The target is the RNA polymerase-binding protein Rnk from Cytophagales, and the sequence used here may represent a single domain of it.

Target sequence: MNTLIISRLDYQRLQQWIGRAKTDFNFSNNQTNEILRTVNEATLLDPADMPADVVTMNSRVRLTYPESNHTLEVQLVYPELANIEKKRISIFAPLAVAILGCRQGTLTKMNTPNGTVTIKIEEVIYQPEAAGHMAL

The site spans strand residues such as Tyr65, His70, Leu72, Lys87 and Met110, helical residues such as Asn30, Gln31 and Pro94, and loops carrying Ser28, Ile84 and Pro113. A 79-residue minibinder meets this surface with its first two helices.

Starting binder sequence: SPPEAQLEALRELYRRLRRLSPSLSEEDVLLFEIVAAGAAWNFDGFEEEADEETAREFDRVFREFMEAVRRLKEELRRR

Predicted complex (target, then binder):
């Protein structure tokens, strides 16, 4: 099932970041168009109604790369908090865009210059909404 | 400028890869590879706006980065 679910809070914050992207951080059309596509296709729910198995902003997730069976644990963050050593990836990174709003157990695809890479959402380890951390 | 900022971000990522390489796991190397591929995707969106020097330098750093990733994958496979 490819229906994406994004919280209204994340939607508001993403729209603010998209507005800043061209002005403050000078992000490319590749970056902003992918996020806009995701947001425009998503079902919006209030944070309290978010299913616990959906990847949201600030969620920590385990991913599997099916071709090699390697795994990754990453946390999706807004750009100012990105830190590869802490496995925090920016929402503007193609990996983050590919998984935001997806449910646990689904397959999704990340765009790269050489084509697409398939990724499985293995587990949503931490979701702020489920933990009661709504103010993040 | 946006293309120059993306180049500097890639340079910083490469410096971290080189500095941390003795301690990186397979998961870490995969993450570095994926983040670098994403940076290249993002830079393609600026290709018409970047001057030739910046684009050439981005390509050079990216190629060196990916070669380093390849070497690390080989080293980890032999462990």
């Amino acid at each position: 099932m490819n229906t994406l679910i994004i919280s209204r809070l994340d939607y508001q914050r993403l729209q603010q970041w998209i507005g800043r992207a061209k002005t403050d951080f000078n992000f490319s059309n590749n970056q902003t168009n992918e996020i806009l596509r995701t947001v425009n296709e998503a079902t919006l729910l209030d944070p309290a109604d978010m299913p616990a198995d959906v990847v949201t902003m600030n969620s920590r997730v385990r991913l599997t790369y099916p071709e090699s069976n390697h795994t990754l644990e990453v946390q999706l963050v807004y750009p100012e908090l990105a830190n590869i050593e802490k496995k925090r990836i920016s929402i503007f990174a193609p990996l983050a865009v590919a998984i935001l709003g997806c449910r646990q157990g689904t397959l999704t695809k990340m765009n790269t210059p050489n084509g697409t890479v398939t990724i499985k959402i293995e587990e949503v380890i931490y979701q702020p909404e489920a933990a009661g951390h709504m103010a993040l | 400028s946006p293309p120059e900022a993306q180049l500097e971000a890639l340079r910083e990522l490469y410096r971290r890869l080189r500095r941390l390489s003795p301690s990186l796991s397979e998961e870490d190397v995969l993450l570095f590879e994926i983040v670098a591929a994403g940076a290249a995707w993002n830079f393609d969106g600026f290709e018409e706006e970047a001057d030739e020097e910046t684009a050439r330098e981005f390509d050079r750093v990216f190629r060196e980065f990916m070669e380093a990733v390849r070497r690390l994958k080989e080293e980890l496979r032999r462990r």

All structures and binding effects described here are predicted by computation rather than measured. Each variant is built on and compared with the baseline, the best design so far.

## Variant 1: Leu30Phe

Leu30Phe, in the binder's second helix, is predicted to be advantageous. Leucine packs against target Tyr65 and His70, and phenylalanine keeps both while reaching Leu72. The broader ring probably covers this partly aromatic patch better, even though binder Trp41 loses contact with target Asn30 and Glu34. Phe30 joins the baseline.

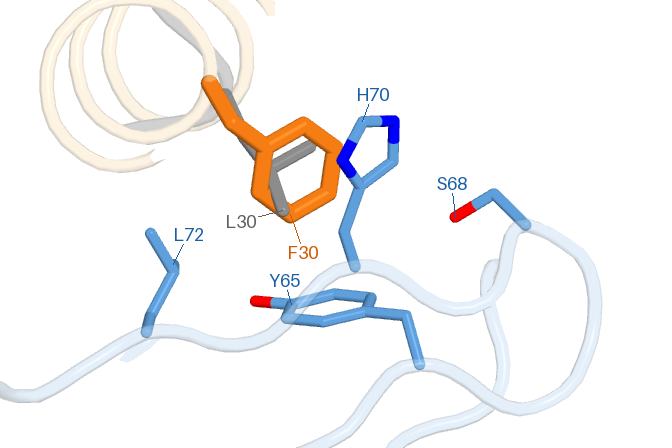
Leu30Phe beside target Tyr65, His70 and Leu72, with the old side chain in gray, the new one in orange and target residues in blue. Dashes in these pictures mark polar contacts in a single prediction; only those that persist from model to model count as bonds in the text.

## Variant 2: Ala37Ser

Ala37Ser ranks about level with the baseline. Both small side chains rest against target Thr112 from the second helix, and the added hydroxyl finds no hydrogen-bonding partner on the target. Alanine stays.

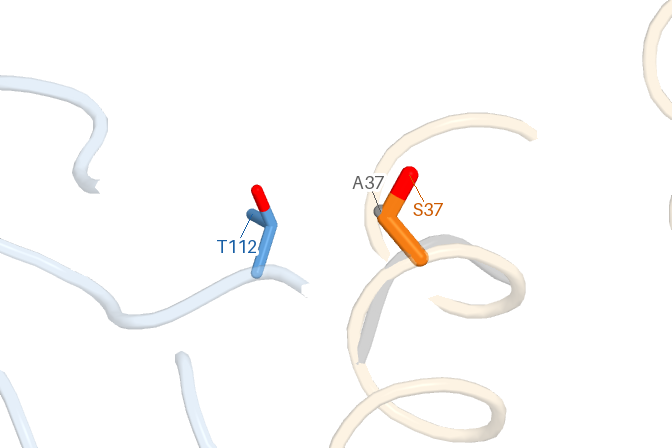
Ala37Ser next to target Thr112.

## Variant 3: Asn42Leu

Asn42Leu is predicted to boost binding. Asparagine, in the second helix, touches target Gln31 and Pro94, whereas leucine settles on Pro94, whose nonpolar ring plausibly suits a hydrocarbon neighbor better than an amide.

Other contacts change too. Binder Ser1 gains a backbone hydrogen bond to target Asn26, and binder Pro2 and Phe46 reach target Ser28 and Asn30, respectively. Binder Ile34 and Trp41 let go of target Leu95 and Pro113. The benefit may therefore extend beyond the leucine itself. Leu42 is carried forward.

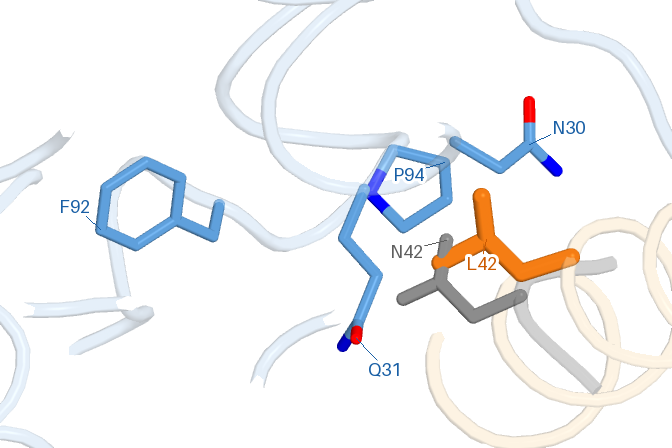
Asn42Leu among target Asn30, Gln31, Phe92 and Pro94.

## Variant 4: Asp44Gln

Asp44Gln is predicted to be harmless. The aspartate in the second helix only grazes target Pro113, while the longer, neutral glutamine lies against it. This extra contact brings no clear gain, so Asp44 remains.

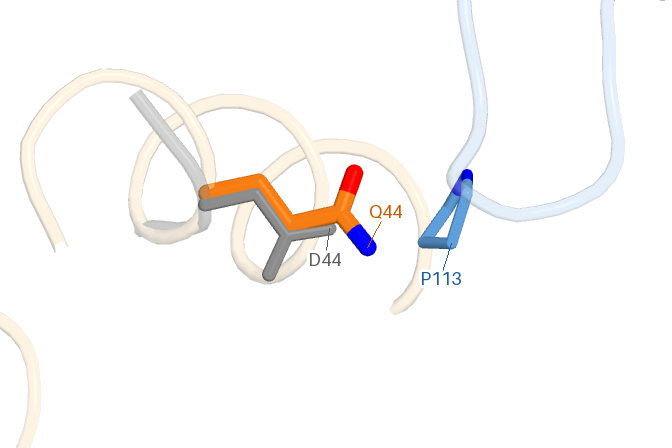
Asp44Gln near target Pro113.

## Variant 5: Leu31Lys

Leu31Lys is predicted to be severely damaging. From the second helix, leucine nestles among target Leu72, Ile84, Lys87 and Ile89. With lysine, the binder has no reliably modelled position on the target. The likely cause is a charge forced into largely nonpolar surroundings, perhaps worsened by repulsion from Lys87. Leucine is retained.

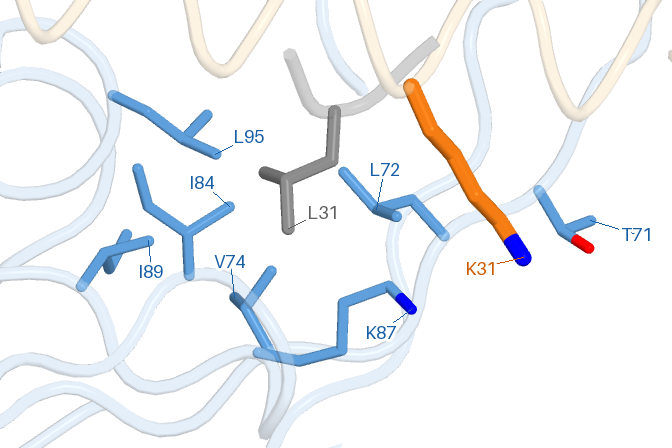
Leu31Lys with target Leu72, Val74, Ile84, Lys87 and Ile89.

## Variant 6: Ala37Leu

Ala37Leu leaves the ranking essentially unchanged. Leucine contacts target Thr112 just as alanine does, and binder Ile34 regains target Leu95. Since serine is also accepted, position 37 seems to have spare room that there is little reward for filling. The baseline keeps alanine.

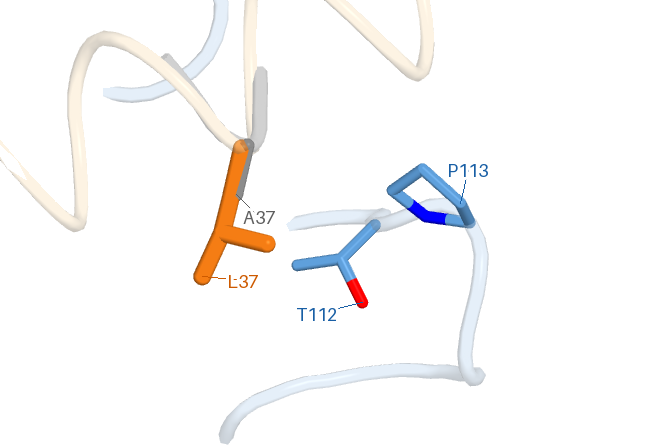
Ala37Leu beside target Thr112 and Pro113.

## Variant 7: Glu27Leu

Glu27Leu ranks far worse. In the second helix, glutamate packs on target Leu72, hydrogen-bonds to the backbone of Glu73 and forms a salt bridge with Lys87. Leucine can make neither polar interaction and instead leans on target His70. Nonpolar contact appears to be a poor substitute along this strand, and Glu27 stays.

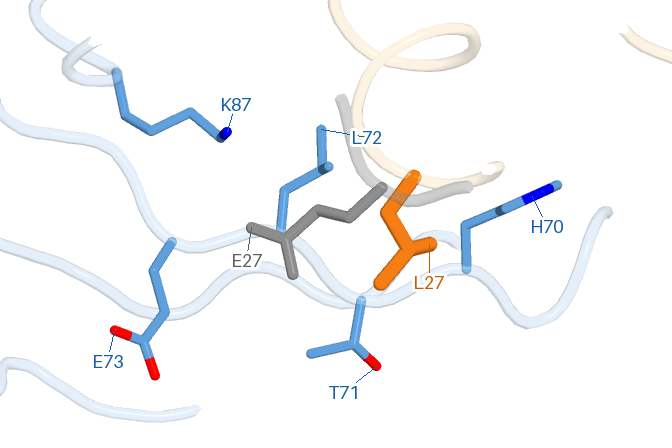
Glu27Leu with target His70, Leu72, Glu73 and Lys87.

## Variant 8: Glu27Asp

Glu27Asp is predicted to be tolerated. The shorter acid gives up glutamate's links to target Glu73 and Lys87, but hydrogen-bonds to His70 and the backbone of Thr71. Elsewhere, binder Gln6 gains a hydrogen bond to target Gln31, and binder Ile34 touches target Val117.

The comparison with leucine suggests that position 27 needs a group able to hydrogen-bond to the strand, while the particular salt bridge is replaceable. With no gain, the baseline keeps glutamate.

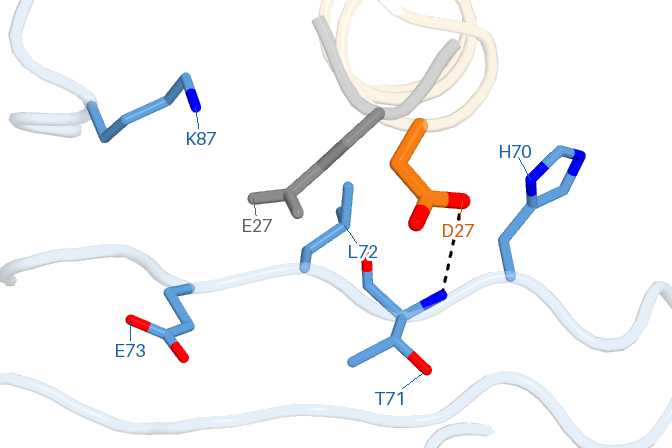
Glu27Asp alongside target His70, Thr71, Glu73 and Lys87.

## Variant 9: Phe32Tyr

Phe32Tyr ranks much like the baseline. Either ring packs from the second helix onto target Ile84, and binder Pro2 picks up target Phe27 in the variant. The hydroxyl seems to neither disturb the packing nor add to it. Phenylalanine remains.

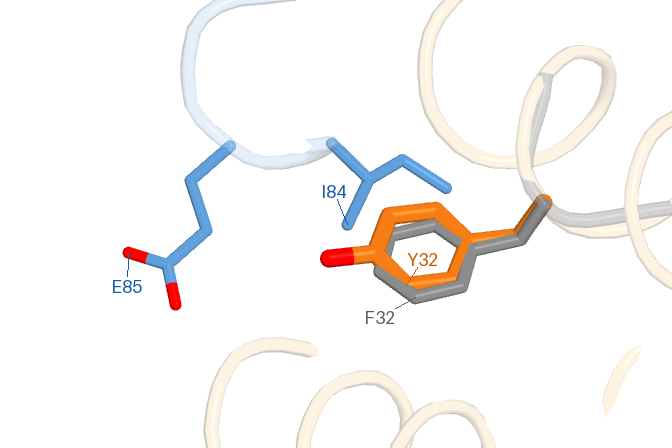
Phe32Tyr near target Ile84 and Glu85.

## Variant 10: Arg16Glu

The charge reversal Arg16Glu, in the first helix, is predicted to be harmless. Although arginine forms a salt bridge with target Glu85 in the starting design, in the current baseline it only brushes Asn83, Ile84 and Glu85. Glutamate places a like charge near Glu85, and binder Trp41 recovers target Pro113. Water may screen the repulsion at this peripheral position. The mutation is not adopted.

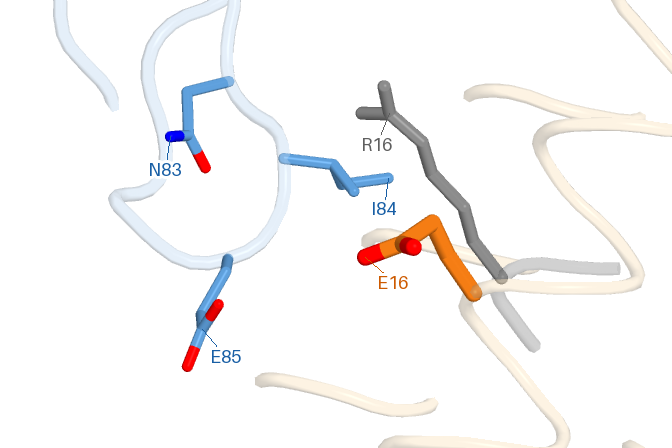
Arg16Glu facing target Asn83, Ile84 and Glu85.

## Variant 11: Leu31Asp

Leu31Asp is predicted to diminish binding sharply. Leucine's packing against target Leu72, Ile84, Lys87 and Ile89 gives way to a complex that cannot be modelled with confidence. An acid might seem a natural partner for Lys87, but charges of both signs are poorly received here. This points to a need for nonpolar packing, and Leu31 stays.

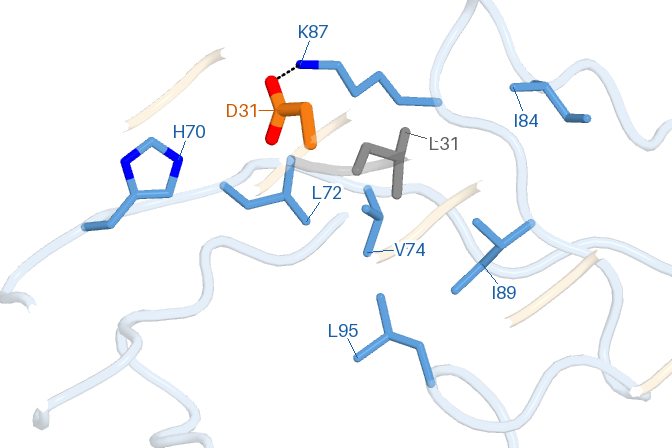
Leu31Asp among target Leu72, Val74, Ile84, Lys87 and Ile89.

## Variant 12: Ile34Ser/Phe46Met

Ile34Ser/Phe46Met, both in the second helix, is predicted to be tolerated. Position 34 exchanges packing on target Tyr65 and Met110 for a hydrogen bond to Tyr65. At position 46, phenylalanine lies against target Ser28 and Asn30, while methionine only skims Ser28 and Gln31. Binder Pro2 also gains target Phe27.

Neither large side chain seems indispensable, although opposing effects could cancel in a double mutant. The baseline is unchanged.

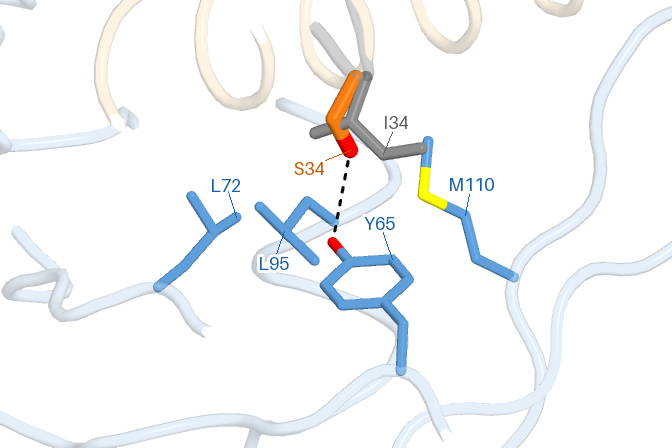
Ile34Ser with target Tyr65, Leu72, Leu95 and Met110.

## Variant 13: Glu26Asp/Phe30Leu

Glu26Asp/Phe30Leu is predicted to be very harmful. In the baseline's second helix, Glu26 has only marginal contact with target His70, while Phe30 covers Tyr65, His70 and Leu72. The variant yields no dependable binding arrangement.

Losing the ring is a plausible contributor, given the earlier benefit of Leu30Phe. Yet the starting design docks with leucine there, and Glu26Asp is not tested alone, so the loss cannot be assigned to either mutation. Both are discarded.

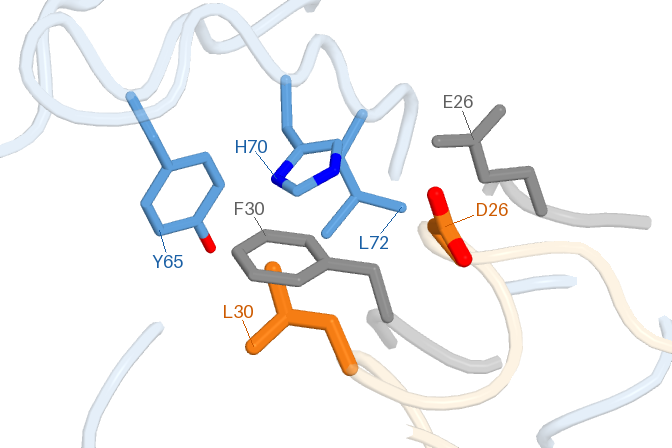
Phe30Leu and Glu26Asp near target Tyr65, His70 and Leu72.

## Variant 14: Phe32Ser

Phe32Ser ranks far below the baseline. Phenylalanine rests on target Ile84, but serine makes no lasting contact and the binder shifts. Binder Leu13 also loses Ile84, and binder Ser1 and Pro2 lose their contacts with target Asn26 and Ser28. New contacts from binder Arg16, Glu26 and Phe30 to target Glu85, His70 and Leu63, respectively, do not compensate.

Since tyrosine is accepted, a bulky ring here probably helps hold the binder in register. Phe32 is retained.

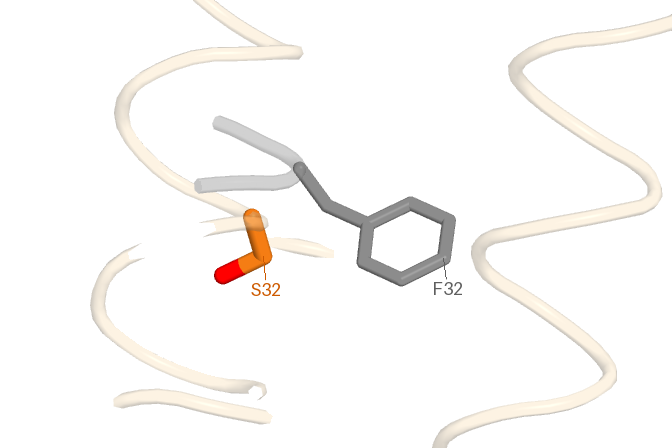
Phe32Ser, with the old binder superimposed on the new pose and no target residue close enough to be drawn.

## Variant 15: Asp28Glu

Asp28Glu makes little difference to the ranking. The aspartate in the second helix forms a salt bridge with target Lys87, which the longer glutamate scarcely touches. Binder Pro2 and Trp41 gain target Phe27 and Pro113. The bridge appears dispensable, possibly because binder Glu27 can also pair with Lys87. Aspartate stays.

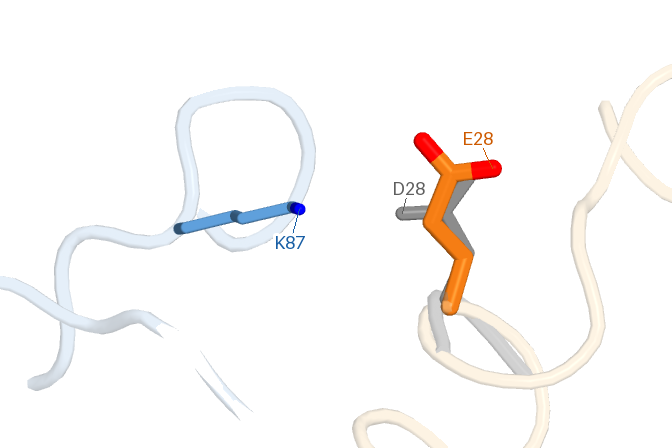
Asp28Glu near target Lys87.

## Variant 16: Ile34Val/Phe46Asp

Ile34Val/Phe46Asp is predicted to be helpful. Valine keeps isoleucine's contact with target Met110 and trades Tyr65 for Leu95. Aspartate preserves phenylalanine's contact with target Asn30 and turns the packing on Ser28 into a hydrogen bond. Binder Pro2 and Trp41 also gain target Phe27 and Pro113, though that happens without benefit in Asp28Glu.

Valine may fit its nonpolar neighbors more comfortably, and aspartate may better match a polar surface, but no variant separates these effects. Both mutations enter the baseline.

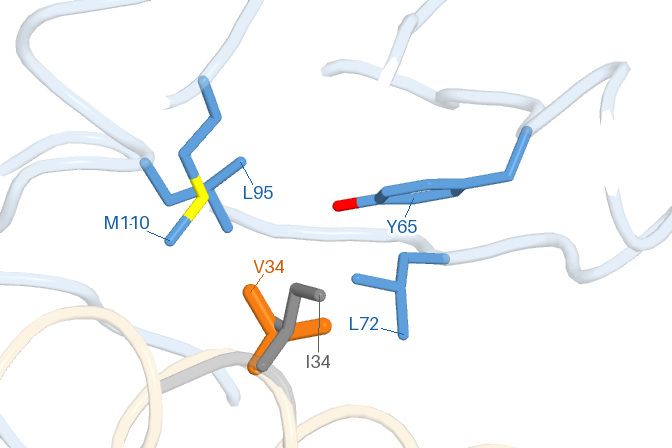
Ile34Val among target Tyr65, Leu72, Leu95 and Met110.

## Variant 17: Trp41Ile

Trp41Ile ranks worse. Tryptophan, in the second helix, spreads across target Asn111, Thr112 and Pro113, whereas isoleucine touches Pro94 and Thr112. Binder Gln6, Val34 and Ala37 also lose target Gln31, Met110 and Thr112, respectively. The broad indole apparently seats this part of the helix in a way that a compact branched side chain cannot. Tryptophan remains.

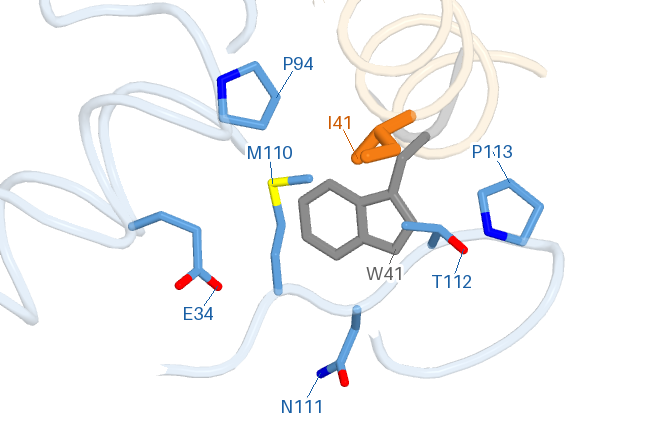
Trp41Ile with target Pro94, Asn111, Thr112 and Pro113.

## Variant 18: Glu27Ile

Glu27Ile is predicted to be strongly damaging. Glutamate packs on target Thr71 and Leu72 and makes polar links to the Glu73 backbone and Lys87. Isoleucine hardly reaches Thr71 and Leu72, the binder moves, and its Ser1 loses the backbone hydrogen bond to target Asn26. Together with leucine and aspartate, this supports a need for polar anchoring at position 27. Glutamate is kept.

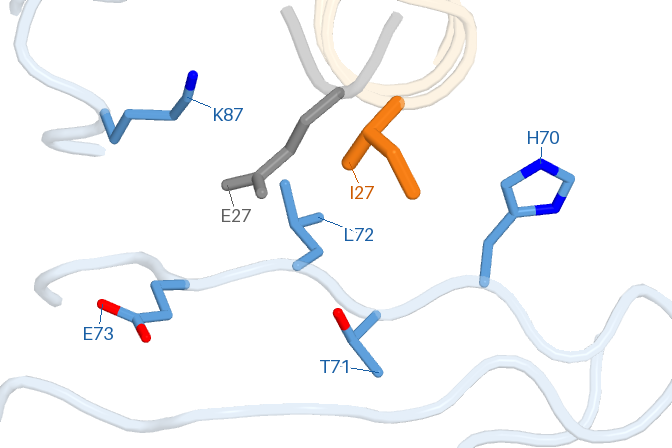
Glu27Ile beside target Thr71, Leu72, Glu73 and Lys87.

## Variant 19: Leu20Asn

Leu20Asn, in the first helix, is predicted to be tolerated. Leucine packs against target Glu85, and asparagine hydrogen-bonds to it instead. The two interactions seem roughly interchangeable at this edge of the site, so the baseline keeps leucine.

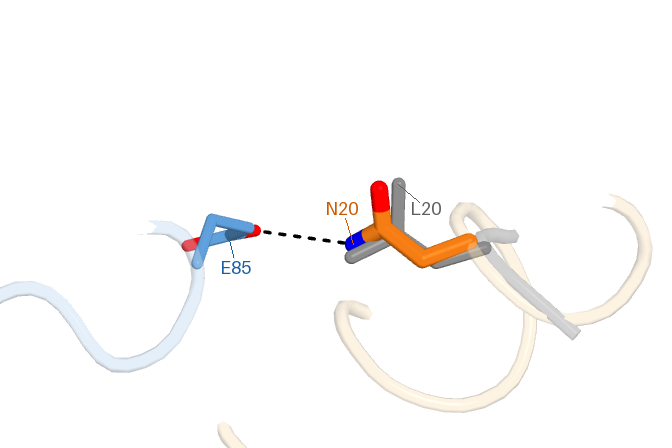
Leu20Asn next to target Glu85.

## What the target wants from a binder

The best design overall is variant 16, which carries Leu30Phe/Ile34Val/Asn42Leu/Phe46Asp. It ranks far above the starting design, and its interface is predicted with confidence.

Final binder sequence: SPPEAQLEALRELYRRLRRLSPSLSEEDVFLFEVVAAGAAWLFDGDEEEADEETAREFDRVFREFMEAVRRLKEELRRR

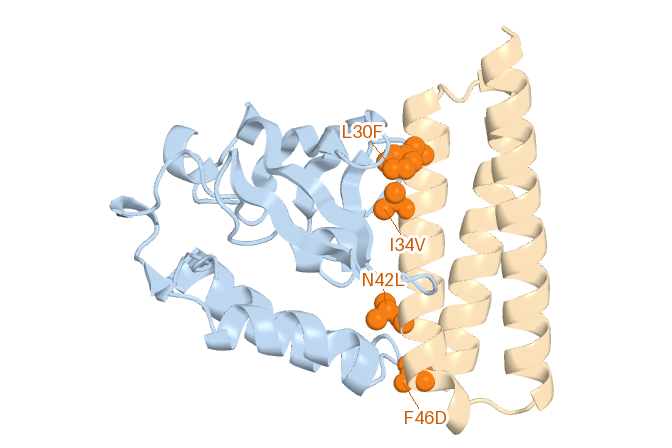
The final complex, with the target in pale blue, the binder in pale orange and side chains that differ from the start as orange spheres.

The predictions favor a binder whose second helix carries most of the interface. Position 31 calls for a nonpolar side chain such as leucine, set among target Leu72, Val74, Ile84, Lys87 and Ile89. Aromatic rings are favored at position 30, over target Tyr65, His70 and Leu72, and at position 32, against target Ile84. Position 27 does best with an acid that can hydrogen-bond to the target strand, whether glutamate or aspartate.

Farther along the helix, the predictions favor tryptophan at position 41 across target Asn111 to Pro113, and leucine at position 42 on target Pro94. Val34, against target Leu95 and Met110, and Asp46, hydrogen-bonded to target Ser28, are supported as a pair. Binder positions 16, 20, 28, 37 and 44 accept the substitutions tried, with no clear gain.

The changes to avoid, according to these predictions, are a charge at position 31, an aliphatic side chain at position 27, a small polar residue at position 32, isoleucine in place of Trp41, and the combination Glu26Asp/Phe30Leu.